Q: The target is a bacterial plasmid stabilization system protein: MKSIIIHEDAEAELWHAVDFYEDKVPGLGLDFEKSIRIALSSVQEAPKRWPKSKNGARRLLLDRFPFAIFYIEYTDFIWVIAFAHTSRKPFYWKKRIF

The starting nanobody is: EVQLVESGGGLVQAGGSLRLFCAASGFRIRFTTMAWLRQAPGKRREWVALISFLGSTNYADSVKDRFTISRDNAKNTVSLQMNSLKPEDTAIYFCARLSNPSPALWGQGTQVTVSS

Here is the predicted structure of the unmutated complex.
């Protein structure tokens, strides 16, 4: 299976979201992180399963949290470019790709 | 500012053990793929060990079954336990953050010297 590499700005989004949910309800931040880890394990198993946008990134929408994971599959790894709250503007992460 | 600081290097006899540490600041290693690399005098830098965001580990064939990478999320540190050390393990060891396809951030390194 391909290794997961997380863009530094996506990494920041992830831990900000974890902290936000944990501050709301003890344990909710851990539930969010678990949902992300399960989703990324599914991406590793089937990287082409989720739809690809015209910018080349695929989008996985979480079931229980208002977040989407944006990622690009390369030959040797999977690059996670955003953990995006669904209220954010579409493609706000586009400059991360270049 | 993002920084990586390696420590724990030193002189050890062949067959001995050493534990390296990498302290990260400016980001949480819990959400990051981390690696150890090494560079012997006059040689190219080579990868040694990797621990992924999901917790899986990978090792170079030359160190497999002798070295163990681990992380401590509470201390924000990555470790490399090195057992059964050989003279060819002599190198400067670098901790690296992997966040982009090509570039990696390295620390300044820690020297490991294995005497025969």
């Amino acid at each position: 299976m391909k290794s997961i590499i997380i863009h530094e700005d996506a990494e920041a989004e992830l831990w900000h979201a974890v902290d936000f949910y944990e501050d709301k309800v003890p344990g909710l931040g851990l539930d969010f992180e678990k949902s992300i880890r399960i989703a990324l394990s599914s991406v590793q198993e089937a990287p082409k399963r989720w739809p690809k946008s015209k910018n080349g990134a695929r989008r996985l929408l979480l079931d229980r949290f208002p977040f989407a994971i944006f990622y690009i599959e390369y030959t040797d790894f999977i690059w996670v470019i955003a953990f995006a709250h669904t209220s954010r503007k579409p493609f706000y992460w586009k400059k991360r790709i270049f | 500012e993002v920084q990586l600081v390696e420590s724990g290097g030193g002189l050890v006899q062949a067959g001995g053990s050493l534990r390296l540490f990498c302290a990260a600041s400016g980001f949480r290693i819990r959400f990051t793929t981390m690696a150890w690399l090494r560079q012997a005098p006059g040689k190219r830098r080579e990868w040694v060990a990797l621990i992924s965001f999901l917790g899986s580990t990978n090792y170079a064939d030359s160190v497999k079954d002798r070295f163990t990478i681990s992380r401590d999320n509470a201390k924000n540190t990555v470790s490399l336990q090195m057992n059964s050390l050989k003279p060819e393990d002599t190198a400067i060891y670098f901790c690296a953050r992997l966040s982009n396809p090509s570039p990696a951030l390295w620390g300044q390194g820690t020297q490991v010297t294995v005497s025969s």

All structures and binding changes here are computed, not measured.

Q: Numbering each chain sequentially, what does S99T do in the nanobody's CDR3?

A: It brings a predicted gain and becomes the working design. Like serine, Thr99 makes a backbone hydrogen bond to the target's Trp79, but it also packs against His7 and Glu8. The added methyl group probably improves the fit.

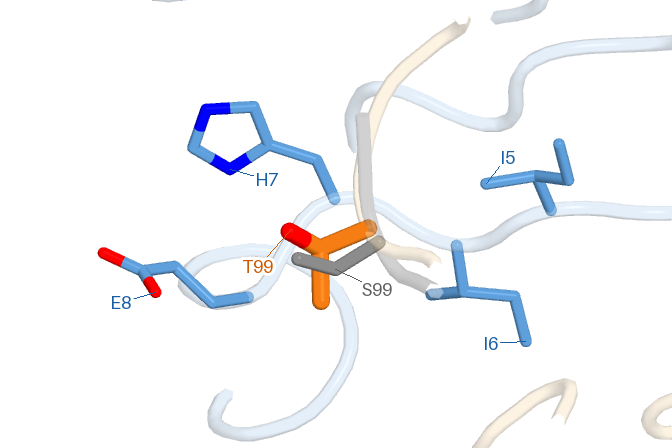
S99T near target Ile5, Ile6, His7 and Glu8, with the old side chain gray, the new one orange and target residues blue. These views use one predicted model apiece and draw its polar contacts as dashes; the text follows the consensus of the predictions, so the two can differ.

Q: What about F31A/T99M?

A: The predicted loss is large, so both are dropped. The variant has no reliable pose. In CDR1, Phe31 lies against the target's Glu11, Leu14, Trp15 and Glu33, a surface alanine could hardly cover. Methionine may also be too long for position 99, and the two effects cannot be separated.

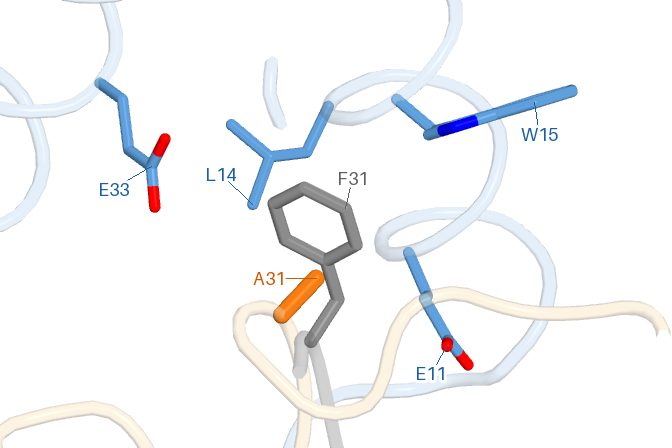
F31A near target Glu11, Leu14, Trp15 and Glu33.

Q: And P103R, in CDR3?

A: A gain is predicted, and Arg103 joins the working design. Proline has no consistent contact with the target, whereas the long, positive arginine reaches its Glu8 to form a salt bridge. The binder's Thr99 also gains a hydrogen bond to that glutamate.

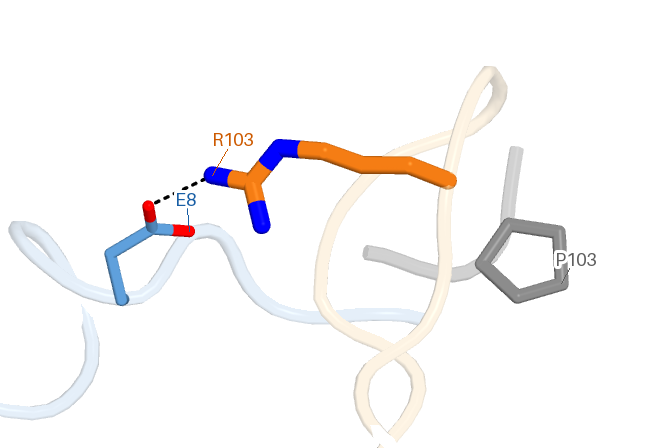
P103R near target Glu8.

Q: How does R28V/L54V fare?

A: Predicted binding is essentially unchanged, and the working design stays. In CDR1, Val28 keeps arginine's packing on the target's Trp15 but loses the salt bridge to Asp19. In CDR2, Val54 still touches target Ile4, Arg37 and Leu40, though not Ser41. New packing by the binder's Leu50 and Phe53 may offset these losses.

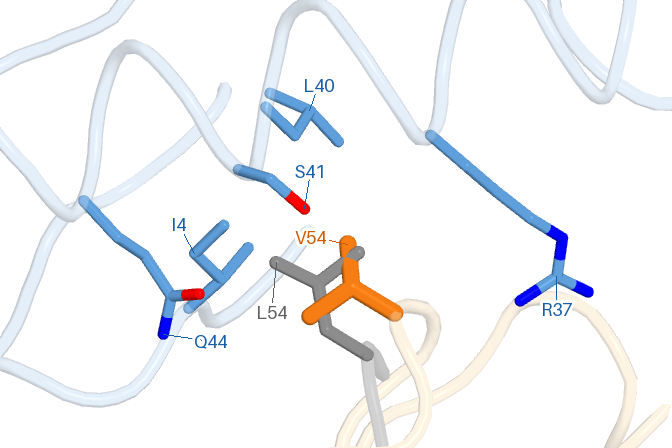
L54V near target Ile4, Arg37, Leu40, Ser41 and Gln44.

Q: What happens with T32N/T99R?

A: This variant suffers a large predicted loss and is discarded. No dependable pose emerges. Both threonines pack and hydrogen-bond against target glutamates, Thr32 of CDR1 at Glu11 and Thr99 at Glu8. Larger side chains may not fit, though either substitution could be responsible.

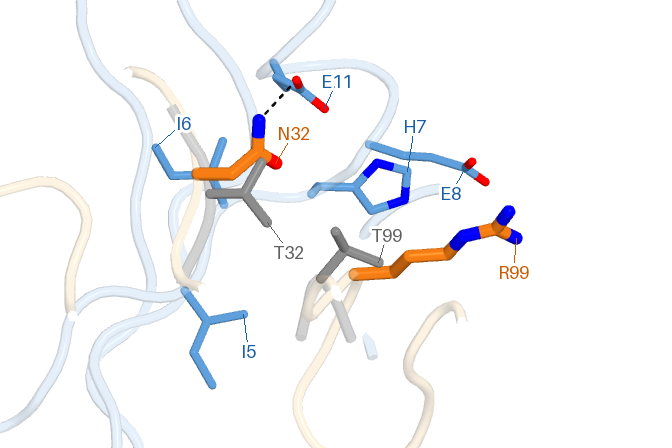
T32N/T99R near target Ile5, Ile6, His7, Glu8 and Glu11.

Q: What does F31W/R97P do?

A: It causes a large predicted loss and is not kept. With the pose uncertain, the cause is open. Tryptophan may crowd the site Phe31 occupies by the target's Leu14 and Trp15. Proline cannot make Arg97's salt bridge to target Glu11 and may distort the base of CDR3.

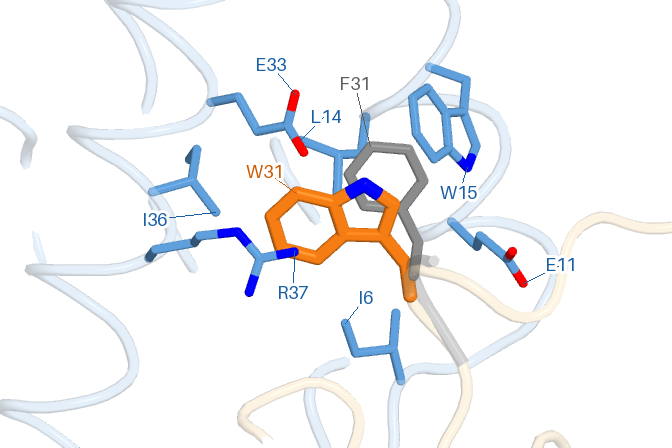
F31W near target Leu14, Trp15, Glu33 and their neighbors.

Q: And F53V/S56E, both in CDR2?

A: The pair gives a predicted gain and enters the working design. Val53 retains packing on the target's Ile4 and Ile6 and a backbone hydrogen bond to Arg37, while giving up phenylalanine's packing on Leu14, Arg37 and Leu40. Ser56 only grazes target Gln44, but the longer Glu56 hydrogen-bonds to it. That bond may help, although neither substitution is tested alone.

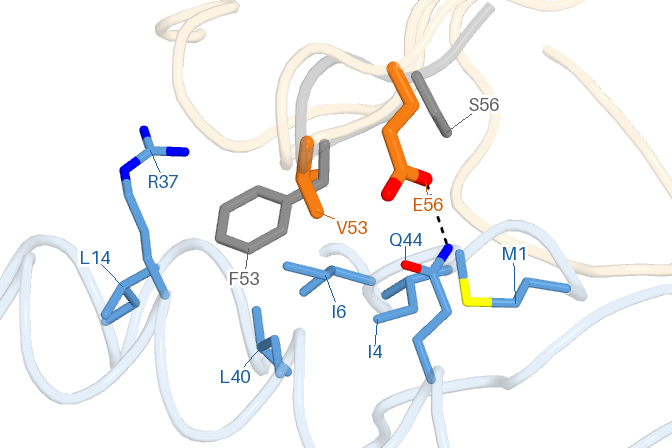
F53V/S56E near target Ile4, Ile6, Leu14, Arg37, Leu40 and Gln44.

Q: What comes of R30I/R103H?

A: The result is a predicted loss, so both arginines stay. In CDR1, Arg30 packs on the target's Trp15 and forms a salt bridge with Glu33, but sits near the like-charged Arg37. Ile30 makes only a backbone hydrogen bond to Arg37. Arg103 by now just brushes target Glu8, and histidine has no lasting contact. Either change could be the cost.

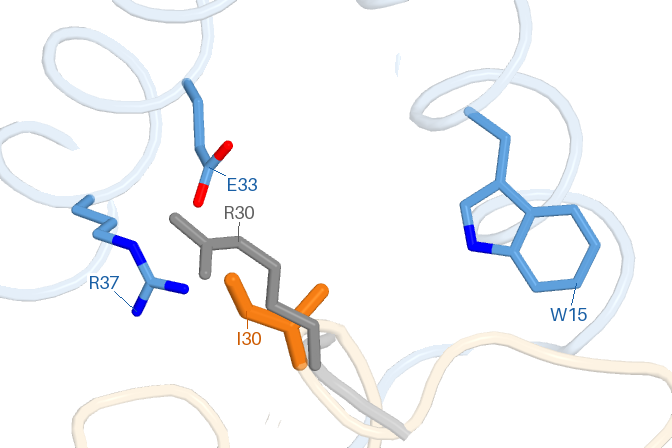
R30I near target Trp15, Glu33 and Arg37.

Q: What about R30S alone?

A: The prediction shows no real change, and Arg30 is retained. Serine also trades the contacts with target Trp15 and Glu33 for a backbone hydrogen bond to Arg37. Relief from charge repulsion may balance the missing salt bridge. This suggests that the previous loss comes from isoleucine itself or from His103.

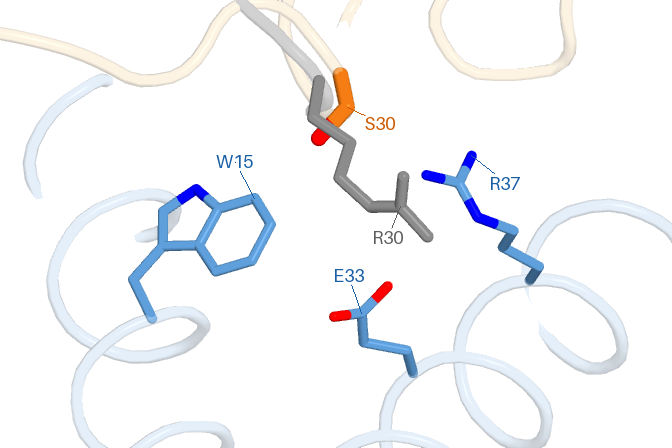
R30S near target Trp15, Glu33 and Arg37.

Q: How does F31Y compare?

A: It comes out about level in predicted binding and is not adopted. Tyr31 still packs on the target's Leu14, Trp15 and Glu33, and adds a hydrogen bond to Glu33. It loses phenylalanine's contacts with Ile6, Ile36 and Arg37, so polar bonding seems to compensate for reduced packing.

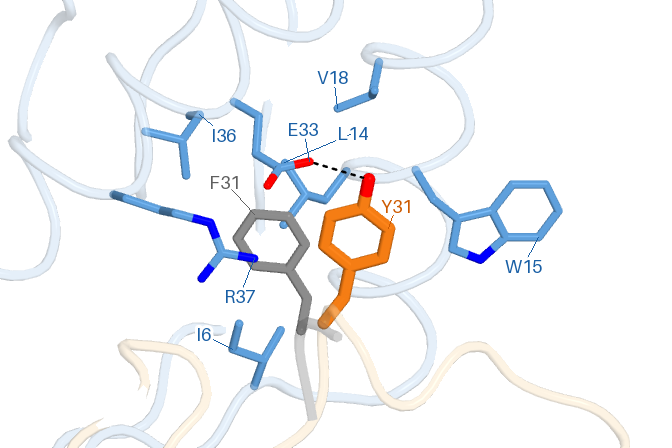
F31Y near target Ile6, Leu14, Trp15, Glu33, Ile36 and Arg37.

Q: And L54H/P101K?

A: A large loss is predicted, leaving the working design as it is. The variant cannot be placed with confidence. Leu54 rests on the target's Leu40 and Ser41, and Pro101 of CDR3 on Tyr74 and Trp79. More polar side chains may suit these largely hydrophobic spots poorly, and lysine also lacks proline's rigidity.

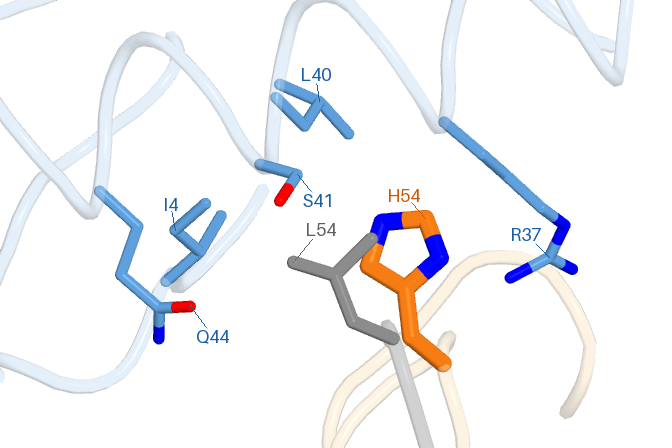
L54H, laid onto the earlier design's pose, near target Ile4, Arg37, Leu40, Ser41 and Gln44.

Q: What does T33N do in CDR1?

A: It leads to a predicted loss, so threonine remains. Both residues hydrogen-bond to the backbone of the target's Ile4, while the binder's Pro101 shifts contact from target Tyr74 to Phe77. These contacts do not clearly explain the loss.

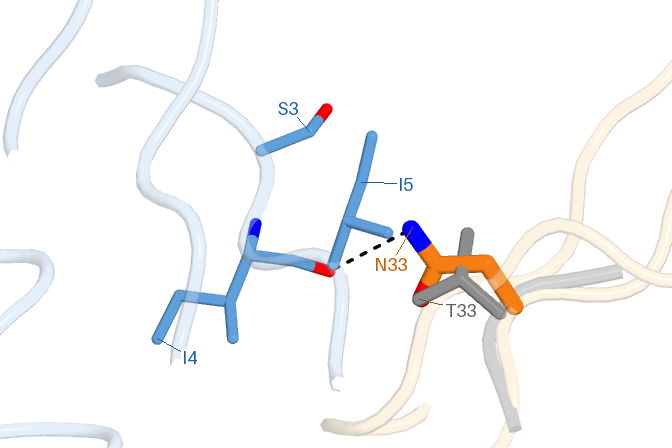
T33N near target Ser3, Ile4 and Ile5.

Q: What about L98I/N100G in CDR3?

A: Together they yield a predicted gain and are carried forward. Ile98 packs on the target's Ile5 as leucine does, and Gly100, like asparagine, only skims Ile5 and Trp79. The differences lie nearby: Pro101 adds packing on target Phe77, while Arg103 packs on His7 and regains its salt bridge to Glu8. The loop may settle better, but neither substitution can be credited alone.

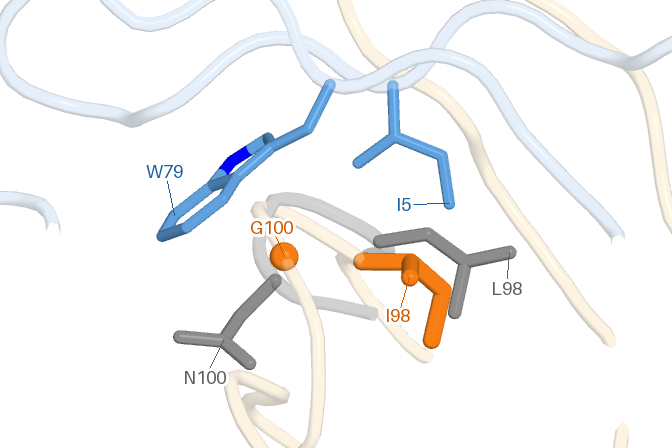
L98I/N100G near target Ile5 and Trp79.

Q: And R28V by itself?

A: Here it produces a predicted loss and is set aside. Valine again keeps the target's Trp15 and loses the Asp19 salt bridge, and the binder's Arg30 and Phe31 lose some packing too. The bridge may help position CDR1. Since R28V/L54V is neutral in an earlier design, the cost appears to depend on the other residues present.

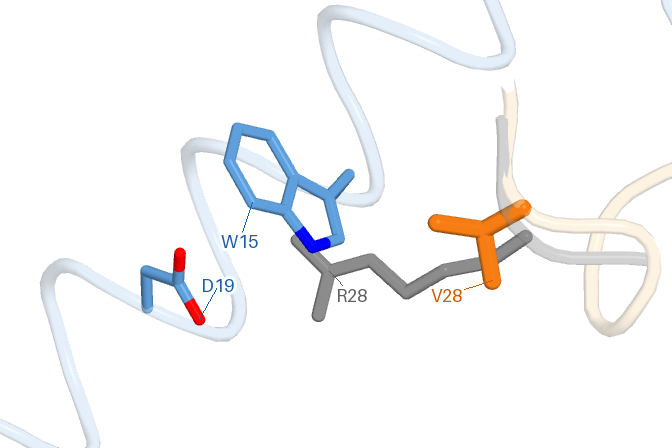
R28V near target Trp15 and Asp19.

Q: How does T32H fare?

A: It incurs a large predicted loss, and Thr32 stays. There is no trustworthy pose, but this time a single substitution is responsible. Threonine packs against and hydrogen-bonds to the target's Glu11, and a histidine ring is probably too bulky to do the same.

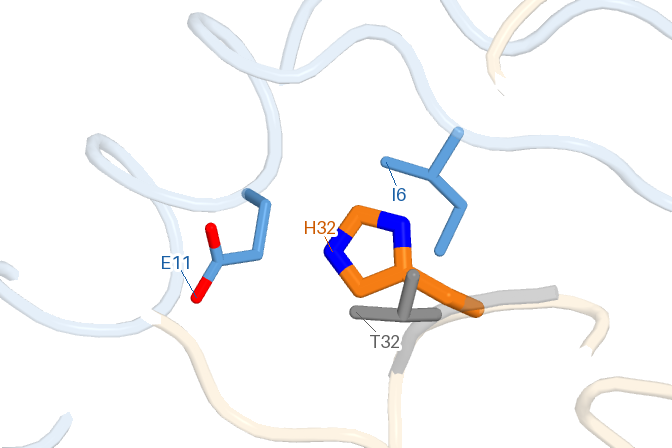
T32H near target Ile6 and Glu11.

Q: What happens with F31R/L54P?

A: The predicted loss is large, and neither is kept. Again the pose is unresolved. Arginine would bring charge into Phe31's mostly hydrophobic site, near the target's Arg37. Proline could bend CDR2 and disturb the packing Leu54 makes on target Leu40 and Ser41. Either might suffice.

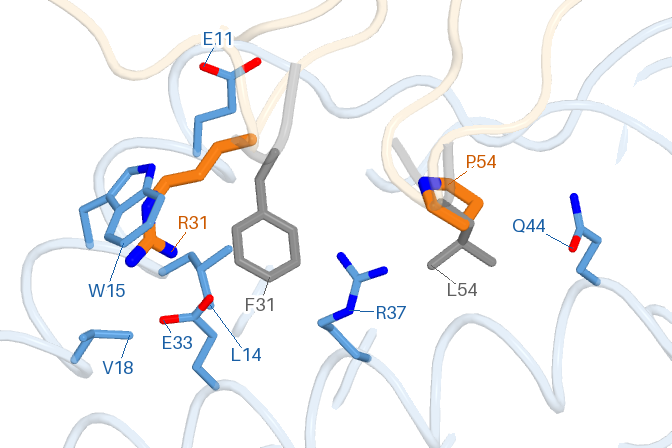
F31R/L54P, laid onto the earlier design's pose, near target Leu14, Trp15, Glu33, Arg37 and Gln44.

Q: And R28H/R97I?

A: The pair shows a large predicted loss and is dropped. His28 still packs on the target's Trp15 but loses the salt bridge to Asp19, and Ile97 loses the one to Glu11. The binder's Thr32 also lets go of Glu11, and Thr99 of target His7. Arg97 may therefore organize this area, though its role is not isolated.

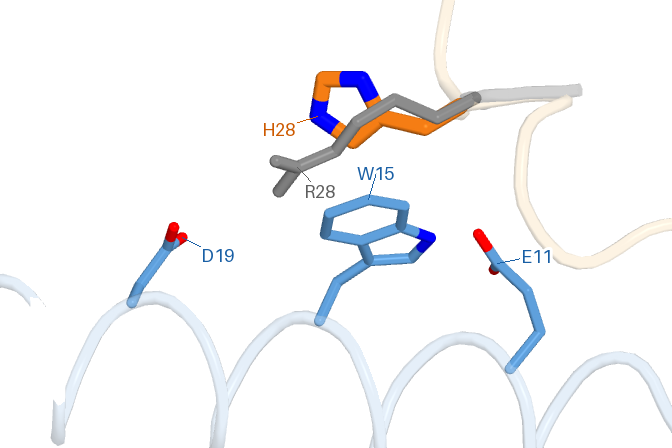
R28H near target Glu11, Trp15 and Asp19.

Q: Which design is best overall?

A: The one carrying F53V/S56E/L98I/S99T/N100G/P103R, with a large predicted gain over the start and a confidently modelled interface: EVQLVESGGGLVQAGGSLRLFCAASGFRIRFTTMAWLRQAPGKRREWVALISVLGETNYADSVKDRFTISRDNAKNTVSLQMNSLKPEDTAIYFCARITGPSRALWGQGTQVTVSS

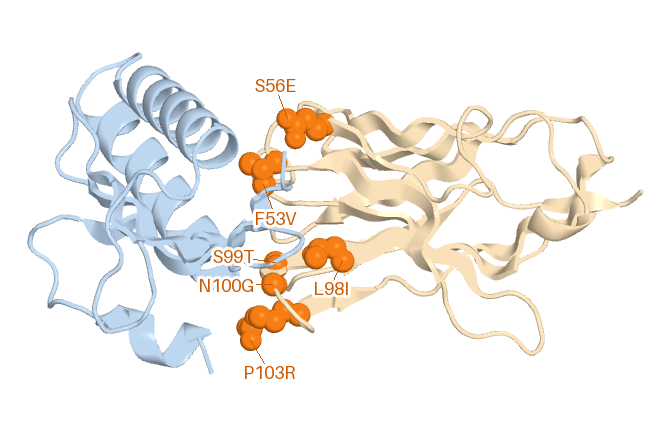
The final complex, with the target pale blue, the binder pale orange and side chains that differ from the start as orange spheres.

Q: What does this target want from a binder?

A: The predictions favor positive side chains facing its acidic residues: Arg28 at Asp19, Arg97 at Glu11 and Arg103 at Glu8. Position 30 is more forgiving and accepts serine. Binder position 31 suits phenylalanine or tyrosine against the target's Leu14 and Trp15. Compact threonines suit positions 32, 33 and 99, hydrogen-bonding to target Glu11, the Ile4 backbone and Glu8, respectively.

The favored design also sets nonpolar Val53, Leu54 and Ile98 against the target's Ile4, Ile5, Ile6 and Leu40, and Pro101 against its Tyr74, Phe77 and Trp79. It has glycine at 100, and Glu56 reaches target Gln44.

The predictions argue against histidine at 32 and asparagine at 33. Less certainly, because the evidence comes from paired substitutions, they disfavor long side chains at 99, removal of Arg97, a tiny, oversized or charged residue at 31, and disruption of the packing at 54 and 101.